# Fitting a helical minibinder to the strands and loops of a PLAT domain

A binder at this site has to cover an aromatic patch on β-strands while satisfying the charged side chains and exposed backbone around it. The target is a PLAT domain-containing protein from Chloroflexota, and the binder is a 71-residue miniprotein. All structures here are computer models, and every effect on binding is predicted from them, not measured.

Target sequence: MSIIEWEDKLVKQNTYTIWIRTGDDALAGTDSNVFIQLFGTTGKTESIHLPARDIFSFEAGGTDQYVLEVPDIGDLTRCCIGHDDSEGDSGWYVVDVRIADDETDREWLFTFNQWIGKAESGKLFACVDLSH

Starting binder: MSIEERFEELIEKYRNNPEMKALLEELLQGDEEVAESYLSLLESSDVDSDDEEKFMTTIFKSALERLKASQ

The binder's fourth helix lies across target Phe35 and Phe125. Its third helix and the connecting loop meet the target's loops around Asp85 and Leu124. Each candidate applies edits to the working design, the best binder so far.

## p.Leu41Asn and p.Ala63Asn

With p.Leu41Asn and p.Ala63Asn, the binder is predicted to bind less tightly. Leu41, in the third helix, packs against target Asp85, Gly117, Gly122 and Leu124; asparagine keeps only Leu124. Asn63, in the fourth helix, adds a hydrogen bond to target Asp84, but binder Tyr38 and Ser45 lose their bonds to the target backbone. The trade seems unfavorable, and both edits are dropped.

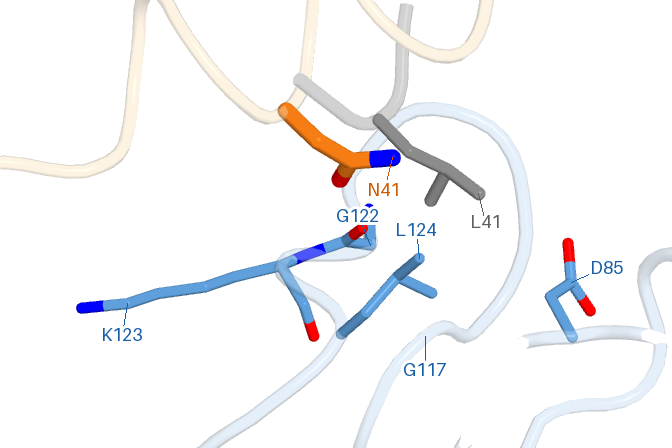
p.Leu41Asn near target Asp85, Gly117 and Leu124, with the old side chain gray, the new one orange and target residues blue. In every panel, a dashed line is a polar contact in that particular model; the description keeps to bonds found in a majority of the models.

## p.Ser45Thr and p.Thr58Val

The binder is changed by p.Ser45Thr and p.Thr58Val, and the predicted result is enhanced binding. Loop residue Thr45 retains serine's bond to the target Leu124 backbone and adds packing against Lys123 and Phe125. Val58 still meets target Phe35 and Ser47, with a methyl replacing a hydroxyl. Either gain in nonpolar surface could help. Both enter the working design.

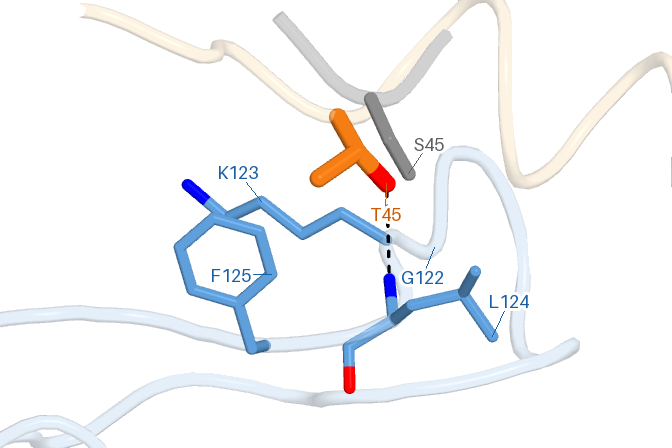
p.Ser45Thr beside target Lys123, Leu124 and Phe125.

## p.Leu42Phe, p.Val47Thr and p.Ala63Tyr

Versus the working design, the p.Leu42Phe, p.Val47Thr and p.Ala63Tyr candidate is predicted to be much the weaker binder. Phe42 loses leucine's contact with target Leu124, and position 47 remains peripheral. Tyr63 spreads over target Asp84, Asp85 and Ser86, while binder Ile59 leaves target Phe35. Added bulk may unseat the helix. None is kept.

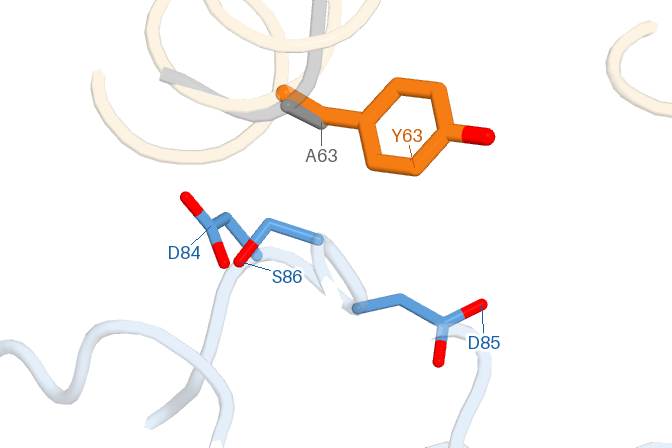
p.Ala63Tyr beside target Asp84, Asp85 and Ser86.

## p.Phe55His and p.Met56Leu

With p.Phe55His and p.Met56Leu, the binder is expected to bind far less tightly. Phe55 sits centrally on the target's strands, touching Phe35, Ile36, Gln37, Ser47, Cys80, Ile81 and Phe125. Histidine hydrogen-bonds to Ser47 but loses Cys80 and Ile81, while Leu56 adds target Leu124. A smaller, polar ring probably suits this hydrophobic center poorly. The pair is discarded.

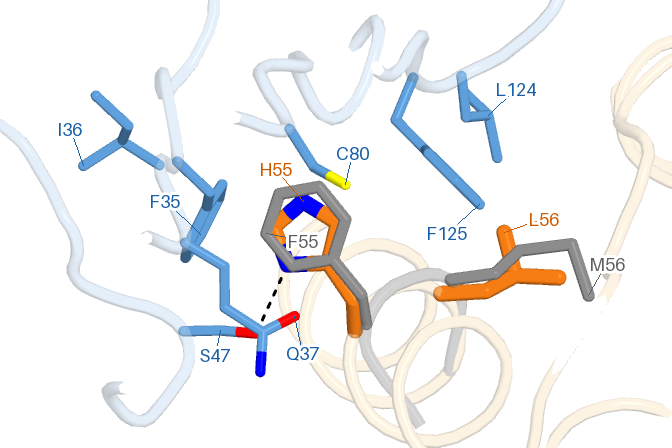
p.Phe55His and p.Met56Leu among target Phe35, Cys80, Leu124 and Phe125.

## p.Arg66Lys

The binder is changed by p.Arg66Lys, with no net effect on computed binding. Both side chains reach from the fourth helix to target Ser86, and lysine forms a salt bridge with Glu87. Either cation seems adequate at this edge. Arginine stays.

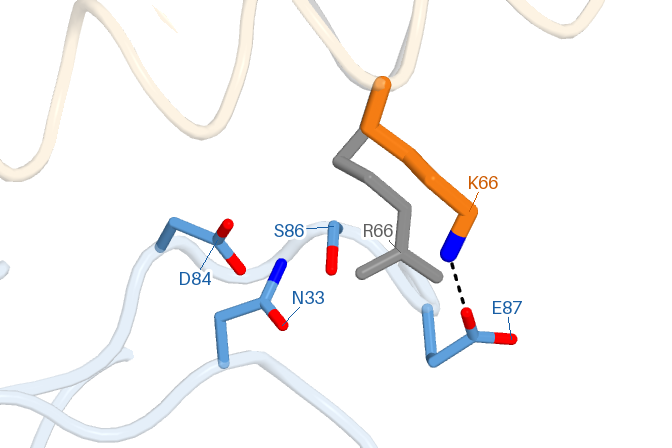
p.Arg66Lys near target Ser86 and Glu87.

## p.Leu41Phe

Versus the working design, the p.Leu41Phe candidate is predicted to be the weaker binder. The ring keeps target Gly117, Gly122 and Leu124 and gains Asp85, but loses Lys118 and Lys123. Leucine's branched shape may fit these loops better than a flat ring, and it remains.

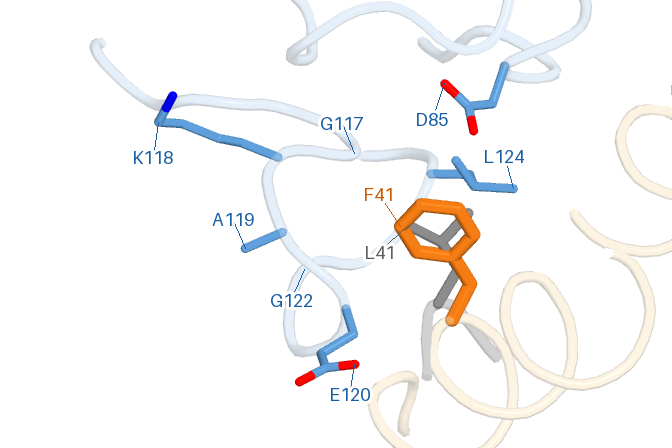
p.Leu41Phe among target Asp85, Gly117, Lys118 and Leu124.

## p.Ser44Ala, p.Met56Lys and p.Ile59Gln

With p.Ser44Ala, p.Met56Lys and p.Ile59Gln, modelled binding is far weaker, and no reliable complex emerges. Ser44 only grazes the target, but Met56 covers target Phe125 and Ile59 lies against Phe35 and Leu124. Polar groups on these hydrophobic surfaces are a plausible cause. The edits are dropped.

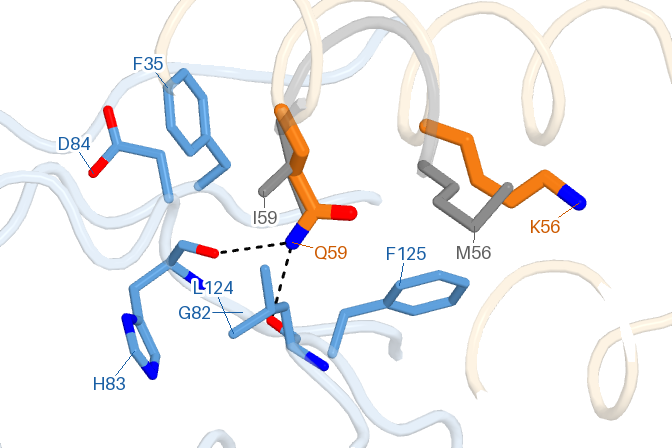
p.Ile59Gln and p.Met56Lys near target Phe35, Leu124 and Phe125.

## p.Leu41Glu and p.Ser62Asn

The binder is changed by p.Leu41Glu and p.Ser62Asn, and severe impairment is predicted, with its placement uncertain. Glutamate would bring a negative charge near target Asp85. Asparagine could disturb the hydrogen bonds from Ser62, in the fourth helix, to target Asn33 and Asp84. Neither is retained.

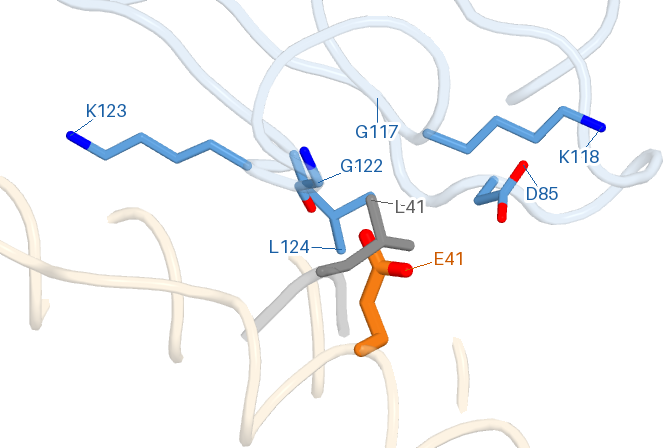
p.Leu41Glu near target Asp85, Lys118 and Leu124.

## p.Met56Leu

Versus the working design, the p.Met56Leu candidate is predicted to be the stronger binder. Methionine touches target Phe125, whereas leucine spans Phe125 and Leu124, probably covering this hydrophobic pair better. The edit is carried forward. Its benefit alone points to His55 as the liability in the earlier pairing.

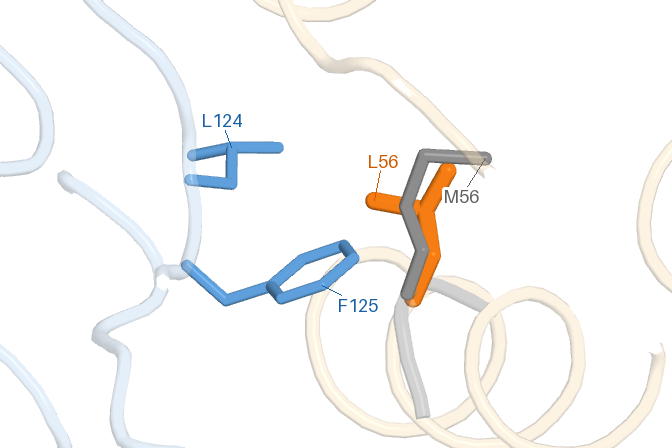
p.Met56Leu beside target Leu124 and Phe125.

## p.Phe55Met, p.Val58Pro and p.Ile59Leu

With p.Phe55Met, p.Val58Pro and p.Ile59Leu, the binder is expected to bind far less tightly, and it cannot be placed with confidence. All three original residues touch target Phe35. The edits remove a ring, reshape its neighbor and introduce proline, which tends to break helices. Their effects cannot be separated, and all are discarded.

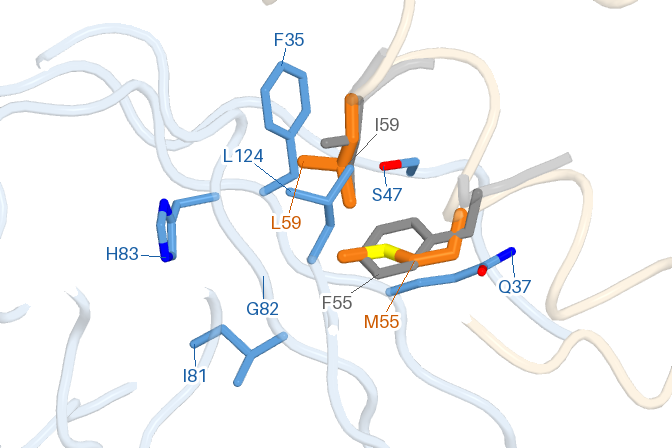
p.Phe55Met and p.Ile59Leu near target Phe35, Ile81 and Leu124.

## p.Ser44Thr and p.Asp46Lys

The binder is changed by p.Ser44Thr and p.Asp46Lys, leaving predicted binding about the same. Thr44 gains a hydrogen bond to the target Gly122 backbone, while loop position 46 merely brushes target Phe125 with either charge. An exposed bond may gain little over one to water. The working design stands.

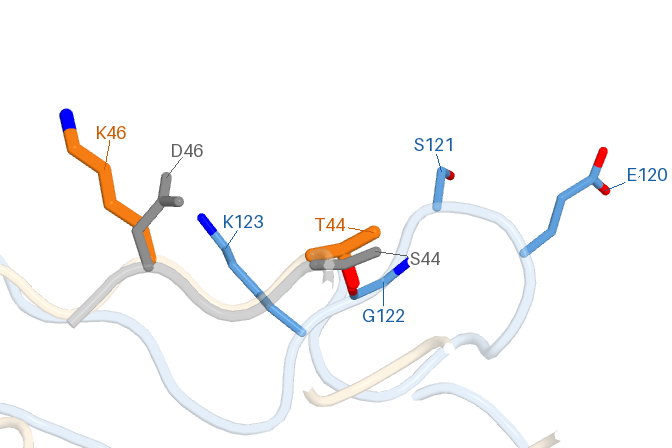
p.Ser44Thr and p.Asp46Lys near target Ser121, Gly122 and Lys123.

## p.Thr45Trp, p.Asp51Gln and p.Val58Leu

Versus the working design, the p.Thr45Trp, p.Asp51Gln and p.Val58Leu candidate is computed to be far weaker, with no dependable binding geometry. Tryptophan lacks the hydroxyl suited to the target Leu124 backbone, glutamine cannot keep Asp51's salt bridge to target Lys44, and leucine may crowd target Phe35. Any could contribute, and none is kept.

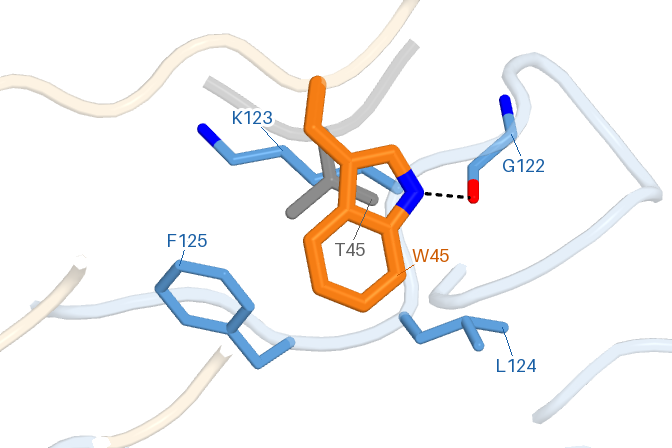
p.Thr45Trp beside target Lys123, Leu124 and Phe125.

## p.Glu52Leu and p.Arg66Lys

With p.Glu52Leu and p.Arg66Lys, the binder is predicted to bind more tightly. In the fourth helix, Leu52 gives up glutamate's salt bridge to target Arg78, keeps Phe125 and Cys127, and adds Phe39. Lys66 preserves the bridge to target Glu87. Since lysine alone was neutral earlier, hydrophobic packing by Leu52 is the likelier source of the gain. Both are adopted.

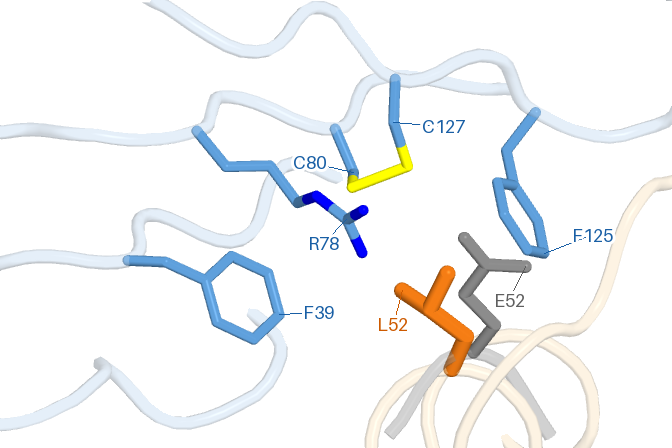
p.Glu52Leu among target Phe39, Arg78, Phe125 and Cys127.

## p.Leu41Tyr, p.Asp51Glu and p.Phe55Val

The binder is changed by p.Leu41Tyr, p.Asp51Glu and p.Phe55Val, and a large impairment is predicted, without a trustworthy model of the complex. Tyrosine puts a ring where phenylalanine fared poorly, glutamate lengthens the partner of target Lys44, and valine probably leaves the central patch underfilled. All are dropped.

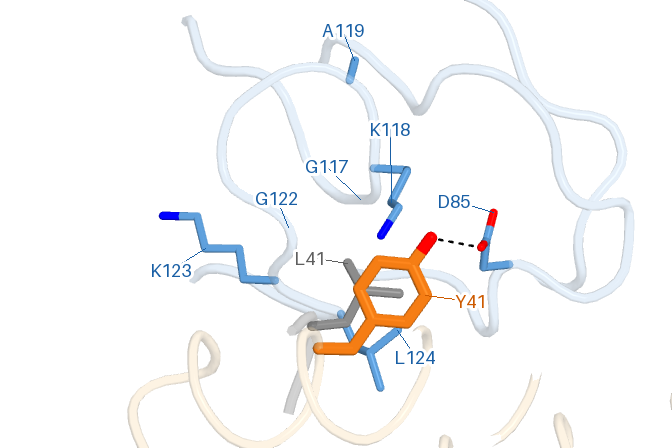
p.Leu41Tyr near target Asp85, Gly117 and Leu124.

## p.Ser37Lys, p.Leu42Ile and p.Ser44Gly

Versus the working design, the p.Ser37Lys, p.Leu42Ile and p.Ser44Gly candidate is predicted to be the stronger binder. Ser37, in the third helix, hardly reaches target Asp85; lysine packs against it, forms a salt bridge and hydrogen-bonds to its backbone. Positions 42 and 44 remain marginal. Charge pairing is a plausible explanation, though no candidate isolates it. All three are carried forward.

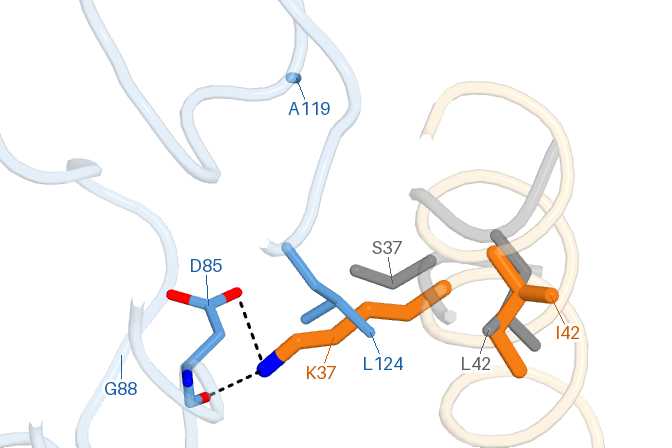
p.Ser37Lys and p.Leu42Ile near target Asp85 and Leu124.

## p.Asp48Gly and p.Phe55Arg

With p.Asp48Gly and p.Phe55Arg, expected binding is far weaker, and the binder's position is unresolved. Glycine removes loop residue Asp48's salt bridge to target Arg78. Arginine would put a charge between target Phe35 and Phe125, where shedding its water is probably costly. Both are discarded.

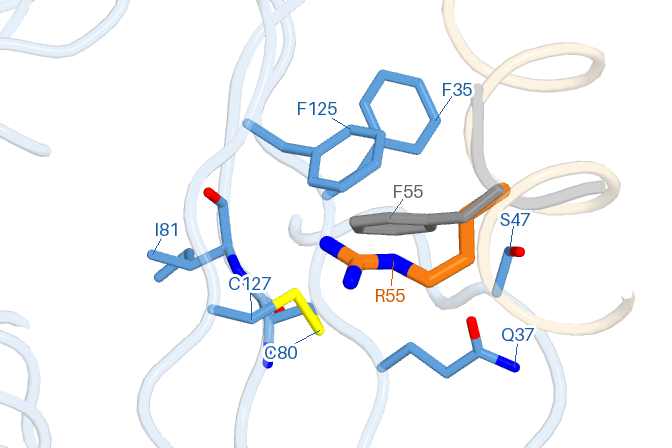
p.Phe55Arg, laid onto the earlier design's pose, among target Phe35, Cys80 and Phe125.

## p.Thr45Gln, p.Ile59Gln and p.Ser62His

The binder is changed by p.Thr45Gln, p.Ile59Gln and p.Ser62His, and computed binding falls sharply, with no convincing arrangement on the target. Larger side chains replace the short hydrogen-bonding residues facing target Leu124, Asn33 and Asp84, and Gln59 again makes a hydrophobic contact polar. Both crowding and polarity may matter. None is retained.

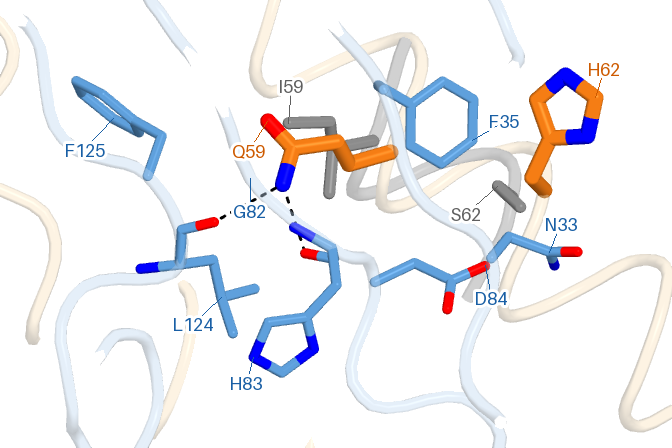
p.Ile59Gln and p.Ser62His near target Asn33, Phe35 and Asp84.

## p.Tyr38Trp, p.Phe55Trp and p.Val58Ala

Versus the working design, the p.Tyr38Trp, p.Phe55Trp and p.Val58Ala candidate is predicted to be much weaker. Trp38 packs against the target but loses tyrosine's bonds to the Asp84 and Asp85 backbone. Trp55 gains target Ile81 while losing Gln37 and Ser47, and Ala58 makes no lasting contact. Larger rings apparently cannot offset these losses. The edits are dropped.

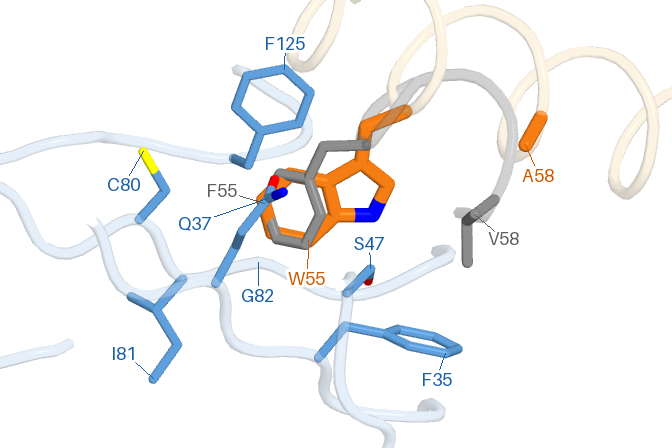
p.Phe55Trp and p.Val58Ala near target Phe35, Gln37, Ser47 and Phe125.

## p.Ala63Gln

With p.Ala63Gln, the binder is predicted to bind less tightly. Glutamine keeps alanine's contact with target Asp84 and hydrogen-bonds to the Asp85 backbone. However, binder Lys37, Tyr38 and Ser62 lose bonds to target Asp85, Asp84 and Asn33, respectively. As with asparagine and tyrosine, a larger residue here seems to disturb its neighbors. Alanine stays.

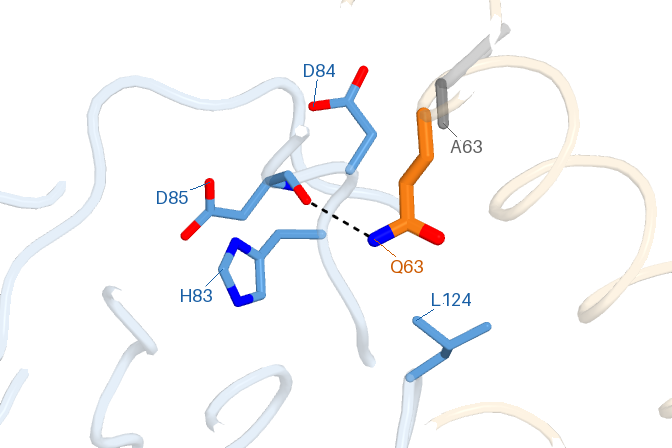
p.Ala63Gln beside target Asp84 and Asp85.

## What the target asks of a binder

The best design carries p.Ser37Lys, p.Leu42Ile, p.Ser44Gly, p.Ser45Thr, p.Glu52Leu, p.Met56Leu, p.Thr58Val and p.Arg66Lys. It is predicted to bind far better than the starting binder, through a confidently modelled interface.

Final binder: MSIEERFEELIEKYRNNPEMKALLEELLQGDEEVAEKYLSLIEGTDVDSDDLEKFLTVIFKSALEKLKASQ

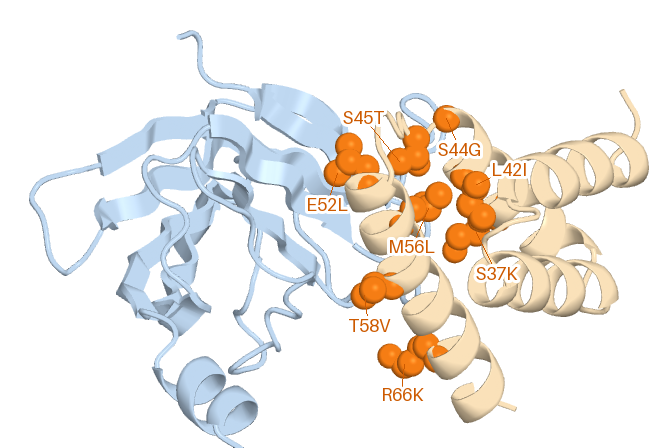
The final complex, with the target pale blue, the binder pale orange and side chains that differ from the start as orange spheres.

The predictions favor a hydrophobic center, with binder Phe55 surrounded by aliphatic Leu52, Leu56, Val58 and Ile59 over target Phe35, Phe39, Leu124 and Phe125. Binder Leu41 fits the adjoining loops. Around this core they favor hydroxyl groups at binder Tyr38, Thr45 and Ser62, and complementary charges: binder Lys37 and Lys66 face target Asp85 and Glu87, while binder Asp48 and Asp51 face target Arg78 and Lys44. Many of these preferences rest on edits made together.

The predictions disfavor replacing Phe55, making the core polar, putting rings or polar groups at binder position 41, and enlarging Ala63. A new hydrogen bond appears to be worth little when it costs existing packing or neighboring bonds.